A walk through one computed binder series against a DinB family protein

The most distinctive residue of this site is a histidine, the second of the only adjacent histidine pair in the target's sequence. It lies in a helix, with further histidines close by. The target is a DinB family protein from Flavobacteriaceae, and many proteins of this family hold a metal ion with three histidines. The binder is a small protein of 65 residues.

Everything told here, shapes and outcomes alike, was computed by a structure prediction model and not measured, so real binding may differ.

Target sequence: MIKETITANFQQLKDILYQLSDEQLSRKLPVLNYSTIGMHIRHIIEFYCCLMESRTTGRVDYDSRKRDIELETRSRKCIAVLDDILDFIATNSQDFPINLKADYSLKKEDPIILSTTFYRELLYNIEHTVHHMAIIKIGIGELNDAAIRIDENFGVAVSTIRNKTICAQ
Starting binder sequence: GAEAFAEIIRTAGPDETAKQIQERVGKEYERQMAELKKNGTEKEPWDAKDAFLDALALVLLEFGQ

Here is the predicted structure of the unmutated complex.
Amino acid sequence: MIKETITANFQQLKDILYQLSDEQLSRKLPVLNYSTIGMHIRHIIEFYCCLMESRTTGRVDYDSRKRDIELETRSRKCIAVLDDILDFIATNSQDFPINLKADYSLKKEDPIILSTTFYRELLYNIEHTVHHMAIIKIGIGELNDAAIRIDENFGVAVSTIRNKTICAQ
Amino acid sequence: GAEAFAEIIRTAGPDETAKQIQERVGKEYERQMAELKKNGTEKEPWDAKDAFLDALALVLLEFGQ
Repeated sequence: MIKETITANFQQLKDILYQLSDEQLSRKLPVLNYSTIGMHIRHIIEFYCCLMESRTTGRVDYDSRKRDIELETRSRKCIAVLDDILDFIATNSQDFPINLKADYSLKKEDPIILSTTFYRELLYNIEHTVHHMAIIKIGIGELNDAAIRIDENFGVAVSTIRNKTICAQ
Repeated sequence: GAEAFAEIIRTAGPDETAKQIQERVGKEYERQMAELKKNGTEKEPWDAKDAFLDALALVLLEFGQ
């Protein structure tokens, strides 16, 4: 269920990435307040990469994640890393405990350390991914390129876990 | 930082539309970019960019349903 959902979402992302030129990936789009499709893809990818480091460190801190401009600007790089993430998930099929560092920055207080697990963080990242896929779909429409084919269910693929964790009314 | 975006979303008025909240988020991002540029920063402003990306996504899902 979790692995199948991630695989399905990543396949939809790869299908788009195969169709976008690097210029389209990096194009600033007024509808997205001049963010780019690539920015949202990089953001998705780097959260997963940050989580994978927790296998060895025992800790995940999304605020300290590494950044790579090529994940915003080069679709082949994005595809390669998405495949690396899928390989990691396939190899690490067992859950494991992690500490999450969280910073509620409305007040200048020390960060909070929360007990979580790899699977719980995978569920969070599924939701995070679909949120940004909805933005990416809007961006694809703004490109107004009739040659690009996007699944009408892009970013809407049913995830029984994601819908339960969003405070939708 | 991310605090400013969270505050915009937390203090959204009951009559504010998703478009109005999105505009406030976008203006805050522009303000943060201008401040960093004024301080002569040439490095990519990853924290501000990524906080903005999260806020934009949240606005579209929470208010734009």

The distinctive histidine is the target's H132. Around it stand H43, H128 and H131, and further along lie M39, the acidic residues E46 and E72, and the arginines R42, R65 and R67. The loop residues N33 and L106 mark two outer edges. The binder meets this surface mainly with its third helix, which runs from about W46 to L61. Each step below compares a changed binder with the best design so far, which at first is the starting design.

1. The first replacement was D54Q, in the middle of the binder's helix 3. D54 hydrogen-bonded to the target's H43, H128 and H132 and lay against H43. With D54Q, the binder may well bind the target far less avidly, by the model's estimate, so the starting design was kept. The model gave no trustworthy placement for Q54, so its new contacts cannot be read. A likely reason is charge: glutamine is about as polar as aspartate but lacks the negative charge that suits a cluster of histidines.

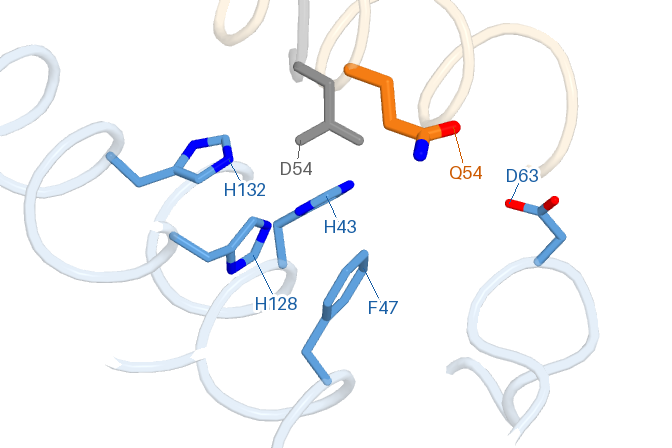
The D54Q replacement, with the old side chain in gray, the new one in orange and the target's H43, F47, D63, H128 and H132 in blue. The close-ups each come from a single predicted structure, whose polar contacts are dashed; the description keeps to bonds found in a majority of the models.

2. This step joined two replacements in helix 3, F52I and E62K. F52 lay against the target's N33, while E62 had no steady contact with the target. Affinity of the binder for the target following F52I and E62K, with the best design so far as reference, was predicted to decrease, and the pair was dropped. Neither new side chain was placed with confidence. Isoleucine lacks the flat ring of phenylalanine, which may have mattered beside N33, but the two changes came together and their effects cannot be separated.

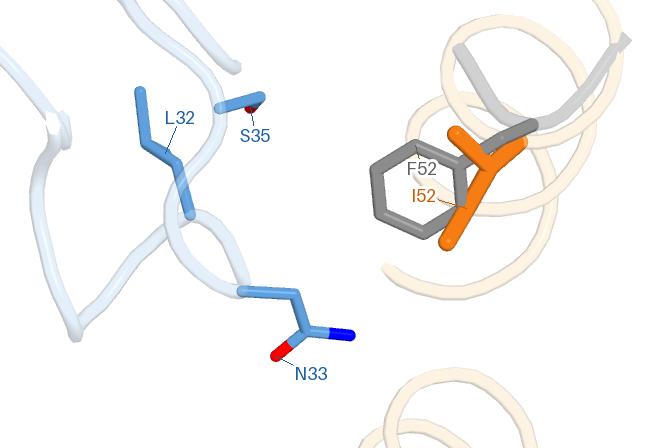
The F52I replacement beside the target's L32, N33 and S35.

3. Next came E3Q, in the binder's helix 1. E3 only just reached the target's L106, at the edge of the site. Bearing the E3Q replacement, the binder was predicted to bind the target with about the same strength, and the starting design stayed in place. Q3 was modelled resting more fully against L106. Glutamine and glutamate are nearly the same size, and L106 carries no charge to tell them apart, which probably explains the small effect.

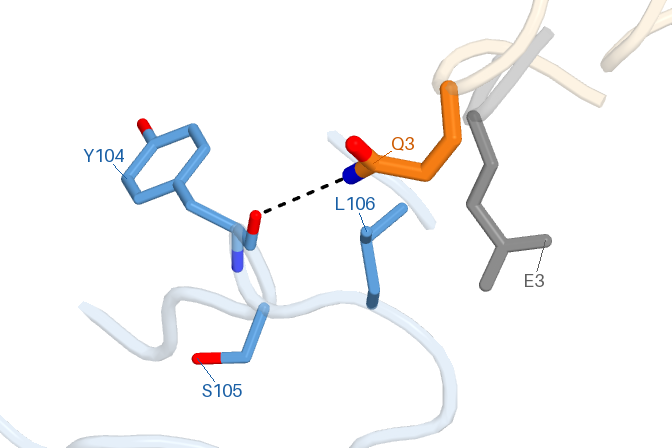
The E3Q replacement near the target's Y104, S105 and L106.

4. Two leucines of helix 3 were changed at once, L53M and L60F. L53 nestled against the target's M39, H40 and H43, and L60 against I135. With L53M and L60F, the binder may well bind the target less avidly, according to the prediction, so neither was carried forward. The model was unsure where both new side chains would sit. Methionine is more flexible than leucine and phenylalanine is bulkier, so either could have disturbed the fit; this step cannot say which did.

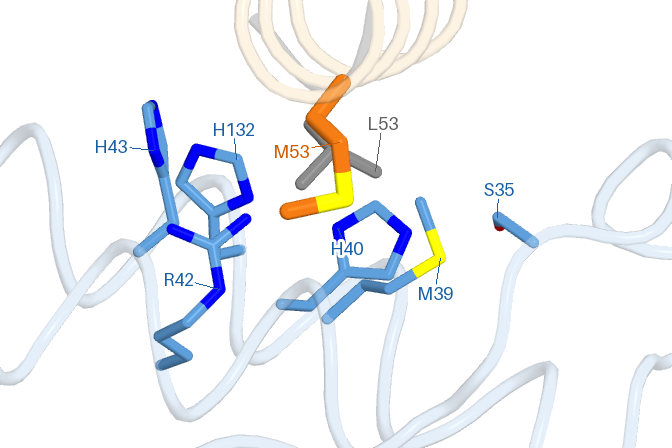
The L53M replacement among the target's S35, M39, H40, R42, H43 and H132.

5. F52Y returned to helix 3 and the position facing the target's N33, where F52 made its contact through its ring. Affinity of the binder for the target following F52Y, with the best design so far as reference, was predicted to decrease greatly. The starting design was kept. No dependable position for Y52 emerged. Tyrosine keeps the ring and adds a hydroxyl group, so the added size and polarity are the likely trouble.

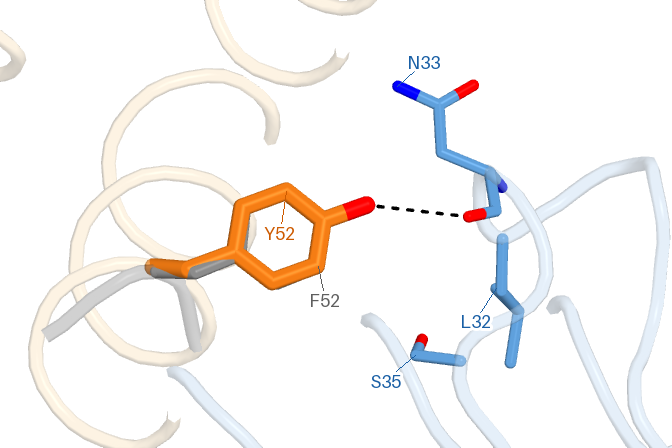
The F52Y replacement beside the target's L32, N33 and S35.

6. K49H changed a helix 3 residue with mixed surroundings. K49 formed a salt bridge with the target's E72 and lay along M39, though it also sat near the like-charged R42. Bearing the K49H replacement, the binder was predicted to bind the target less strongly, and it was set aside. The contacts of H49 could not be read reliably. Histidine is shorter than lysine and often uncharged, so it is probably a poorer partner for E72.

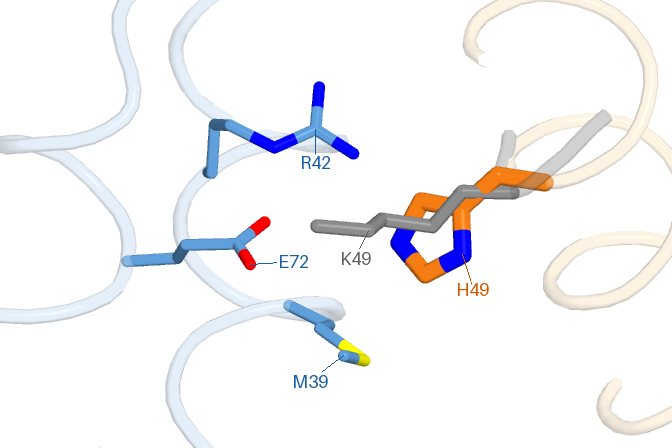
The K49H replacement near the target's M39, R42 and E72.

7. G26A added a single methyl group in the binder's helix 2. G26 came only marginally close to the target's N33. With G26A, the binder may well bind the target more avidly, the model suggested, and this became the best design so far. A26 now rested against N33, and L60 gained contact with A134. In exchange, Q22 lost its hydrogen bonds to N33 and to the backbone of V31, and F52 no longer touched N33. Alanine favors a helix more than glycine does, which may have helped along with the new contact.

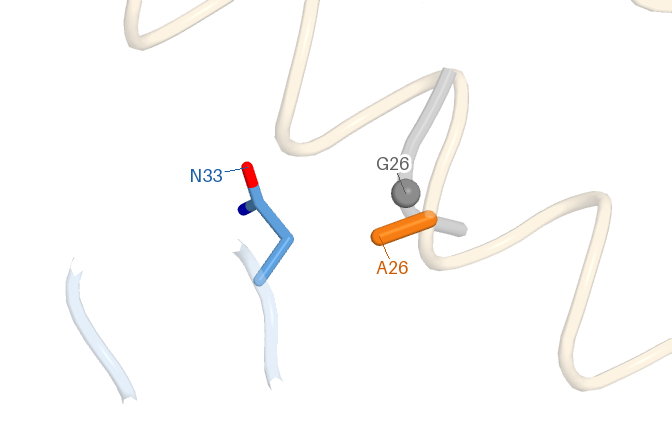
The G26A replacement beside the target's N33.

8. L53Y was then tried in helix 3 of the improved design, where L53 lay against the target's M39 and H40. Affinity of the binder for the target following L53Y, with the best design so far as reference, was predicted to decrease greatly, so L53 was retained. The model could not place Y53 with any assurance. Tyrosine is much larger than leucine and carries a hydroxyl group, so it probably did not fit the space that leucine filled.

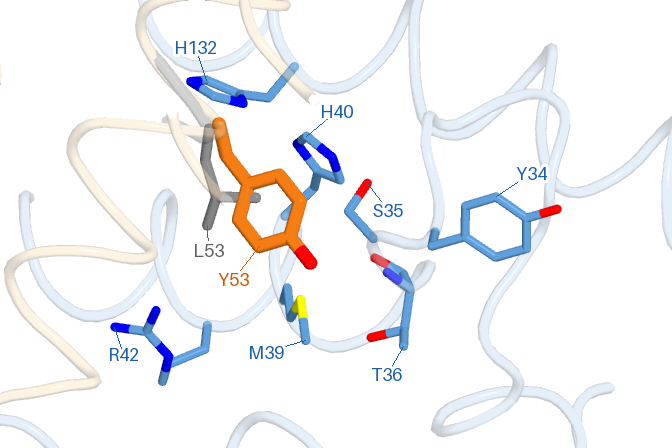
The L53Y replacement, laid onto the earlier design's pose, with the target's Y34, S35, T36, M39, H40, R42 and H132.

9. The next pair was G1S, at the binder's loose front end, and K37E, in helix 2. Neither G1 nor K37 had steady contact with the target. Bearing the G1S and K37E replacements, the binder was predicted to bind the target far more strongly, and both were carried forward. S1 and E37 still touched nothing on the target. Elsewhere, K43 gained a hydrogen bond to the backbone of D63, though it also came near the like-charged R67, and L53 regained contact with H43. These shifts may contribute, but the contacts do not show how the replacements caused them, or which one mattered.

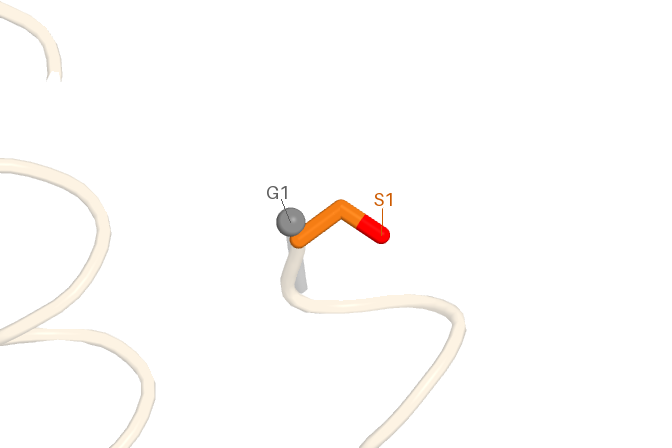
The G1S replacement, with no target residue close enough to be drawn.

10. A57E put a long acidic side chain on helix 3, where the small A57 touched the target's H131. With A57E, the binder may well bind the target far less avidly, in the model's estimate, and A57 was kept. E57 was nonetheless modelled touching and hydrogen-bonding to both H131 and H132, and A6 reached L106. Against that, K43 lost its bond to D63 and its closeness to R67, and D54 no longer lay against H43. The larger side chain probably disturbed a close fit, at a cost its new bonds did not repay.

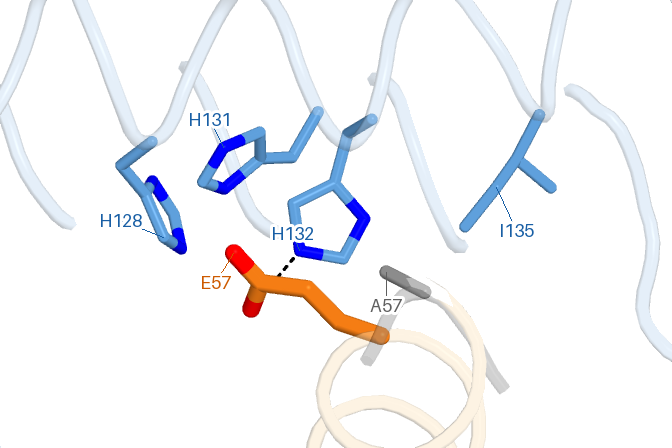
The A57E replacement near the target's H128, H131, H132 and I135.

11. Two helix 3 residues changed together here, W46M and L61Y. W46 covered the target's R42, R67 and I69, and L61 touched H131. Affinity of the binder for the target following W46M and L61Y, with the best design so far as reference, was predicted to decrease greatly, and the pair was rejected. M46 kept only R67, while Y61 touched V130 as well as H131, and L53 lost H43. Losing the broad aromatic surface of tryptophan is a plausible cause, but the share due to L61Y is unknown.

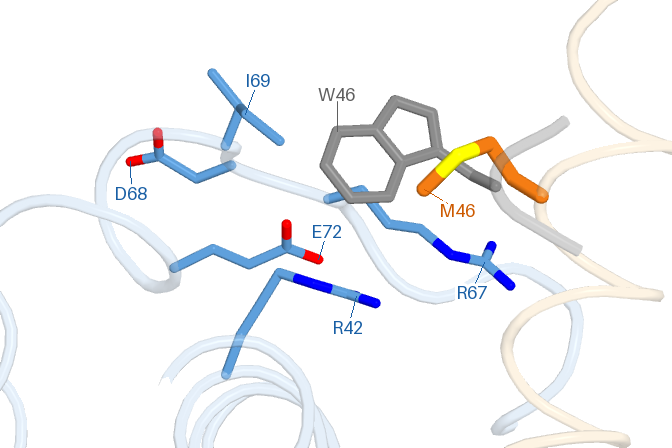
The W46M replacement near the target's R42, R67, D68, I69 and E72.

12. D47K reversed a charge near the start of helix 3, where D47 formed a salt bridge with the target's R67. Bearing the D47K replacement, the binder was predicted to bind the target far less strongly, so D47 remained. K47 lay against D63 instead, and K43 lost its bond to D63's backbone and its closeness to R67. D50 gained a hydrogen bond to H43 and moved out of the reach of the like-charged E46. Those gains apparently did not make up for giving R67 a positive neighbor in place of a negative one.

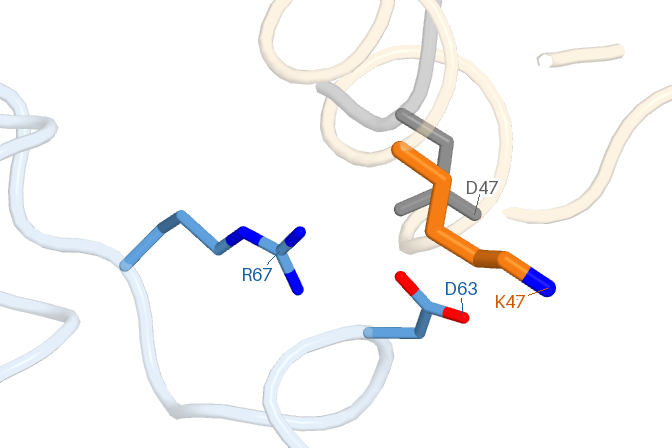
The D47K replacement near the target's D63 and R67.

13. E3K and R10H both fell in helix 1. E3 now rested against the target's L106, while R10 had no steady contact. With E3K and R10H, the binder may well bind the target less avidly, the prediction said, and the earlier residues were kept. K3 still rested against L106, and H10 touched nothing steadily. The listed contacts therefore do not explain the loss, and it cannot be assigned to either replacement.

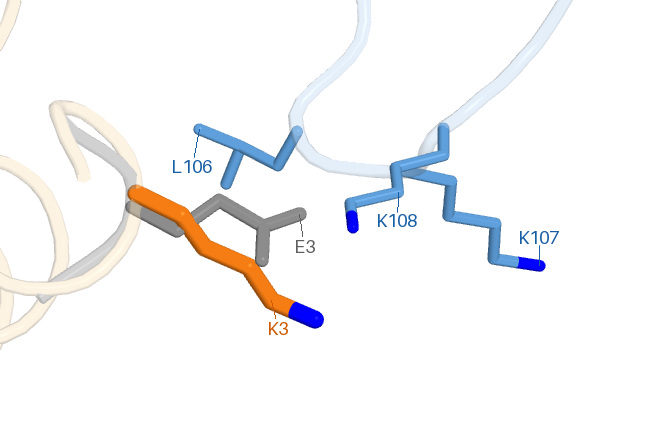
The E3K replacement near the target's L106, K107 and K108.

14. P45K changed the residue just before W46, at the beginning of helix 3. P45 had no steady contact with the target. Affinity of the binder for the target following P45K, with the best design so far as reference, was predicted to increase, and K45 was carried forward. K45 itself made no steady contact either. The one listed change was that K43 no longer sat close to the like-charged R67, which may have eased a small repulsion; beyond that, the contacts offer no explanation.

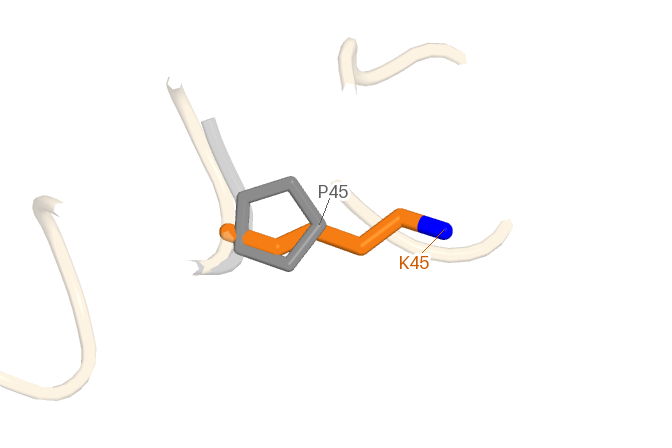
The P45K replacement, with no target residue close enough to be drawn.

15. L53Q tested a polar side chain at the helix 3 position that touched the target's M39, H40 and H43. Bearing the L53Q replacement, the binder was predicted to bind the target far less strongly, and L53 stayed. Q53 had no placement that could be relied on. Glutamine is not much larger than leucine, so its polarity is the likelier fault beside the greasy M39.

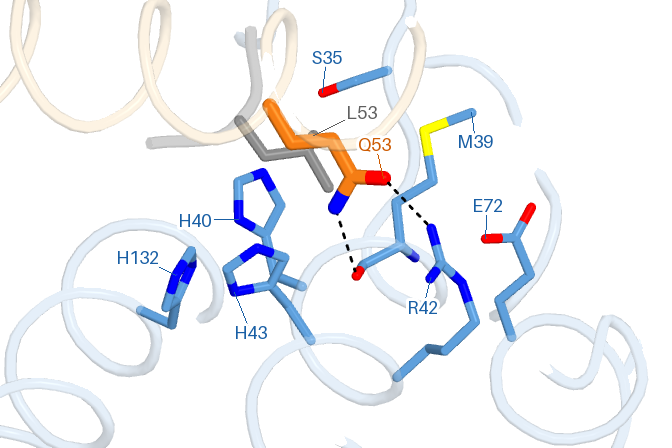
The L53Q replacement among the target's S35, M39, H40, R42, H43, E72 and H132.

16. D54E lengthened the acidic side chain in the middle of helix 3. D54 hydrogen-bonded to the target's H43, H128 and H132 and lay against H43. With D54E, the binder may well bind the target about as before, by the model's reckoning, and D54 was kept. E54 held its bonds to H43 and H128 and its contact with H43, but not the bond to H132, while A57 came to touch H132. Keeping the negative charge probably preserved most of what the histidines favor.

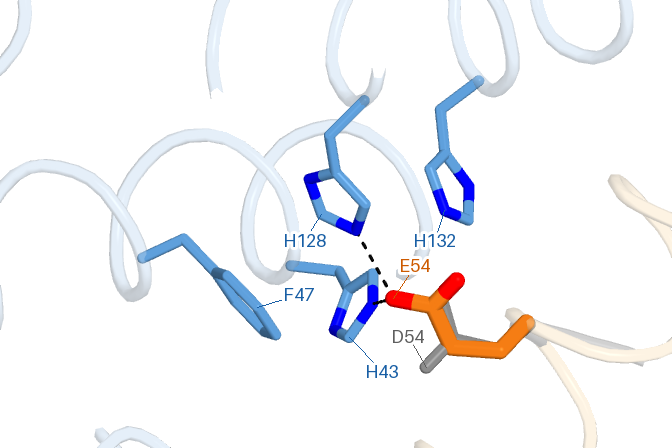
The D54E replacement near the target's H43, F47, H128 and H132.

17. E3Q was made once more in helix 1, now on the improved design, where E3 rested against the target's L106. Affinity of the binder for the target following E3Q, with the best design so far as reference, was predicted to be about maintained, and E3 was kept. Q3 only grazed L106. As in step 3, the similar size of the two side chains and the uncharged neighbor probably explain why little changed.

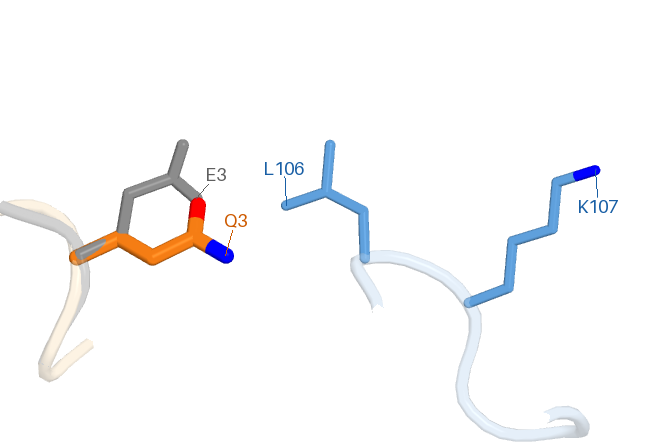
The E3Q replacement near the target's L106 and K107.

The best design overall was the one reached in step 14, which carries G26A, G1S, K37E and P45K. It is predicted to bind far more strongly than the starting design.

Final binder sequence: SAEAFAEIIRTAGPDETAKQIQERVAKEYERQMAELEKNGTEKEKWDAKDAFLDALALVLLEFGQ

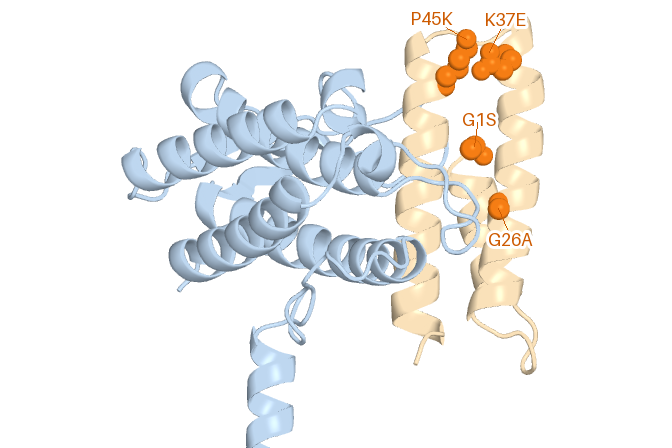
The whole final complex, with the target in pale blue, the binder in pale orange and the side chains that differ from the start as orange spheres.

What this target wants from a binder, as far as the predictions favor anything, is a helix whose side chains change character along its length. Near its start, W46 spreads over the target's R42, R67 and I69, and D47 and D50 offer negative charge to the arginines. Reversing the charge at 47 was predicted to be very costly; D50 was never changed, so its value is inferred from its contacts. K49 answers the target's E72, and histidine looked like a poor substitute.

In the middle, position 54 needs an acid facing the histidines: aspartate and glutamate came out about equal, while uncharged glutamine fell far behind. Position 53 favors leucine against M39, H40 and H43, and tyrosine and glutamine there are best avoided. Methionine is less certain, since it was tried only alongside L60F. Position 57 favors a small residue over glutamate. Position 52 favors phenylalanine over tyrosine, with isoleucine left in doubt by its partner change.

At the edges, alanine at 26 is favored over glycine beside N33, and position 3 tolerates glutamate or glutamine near L106. Lysine at 3 remains unsettled, as do methionine at 46 and tyrosine at 61, because each was tried only in a pair. Finally, residues that never touch the target can still matter: P45K alone, and G1S with K37E, were predicted to help, for reasons the contacts leave largely open.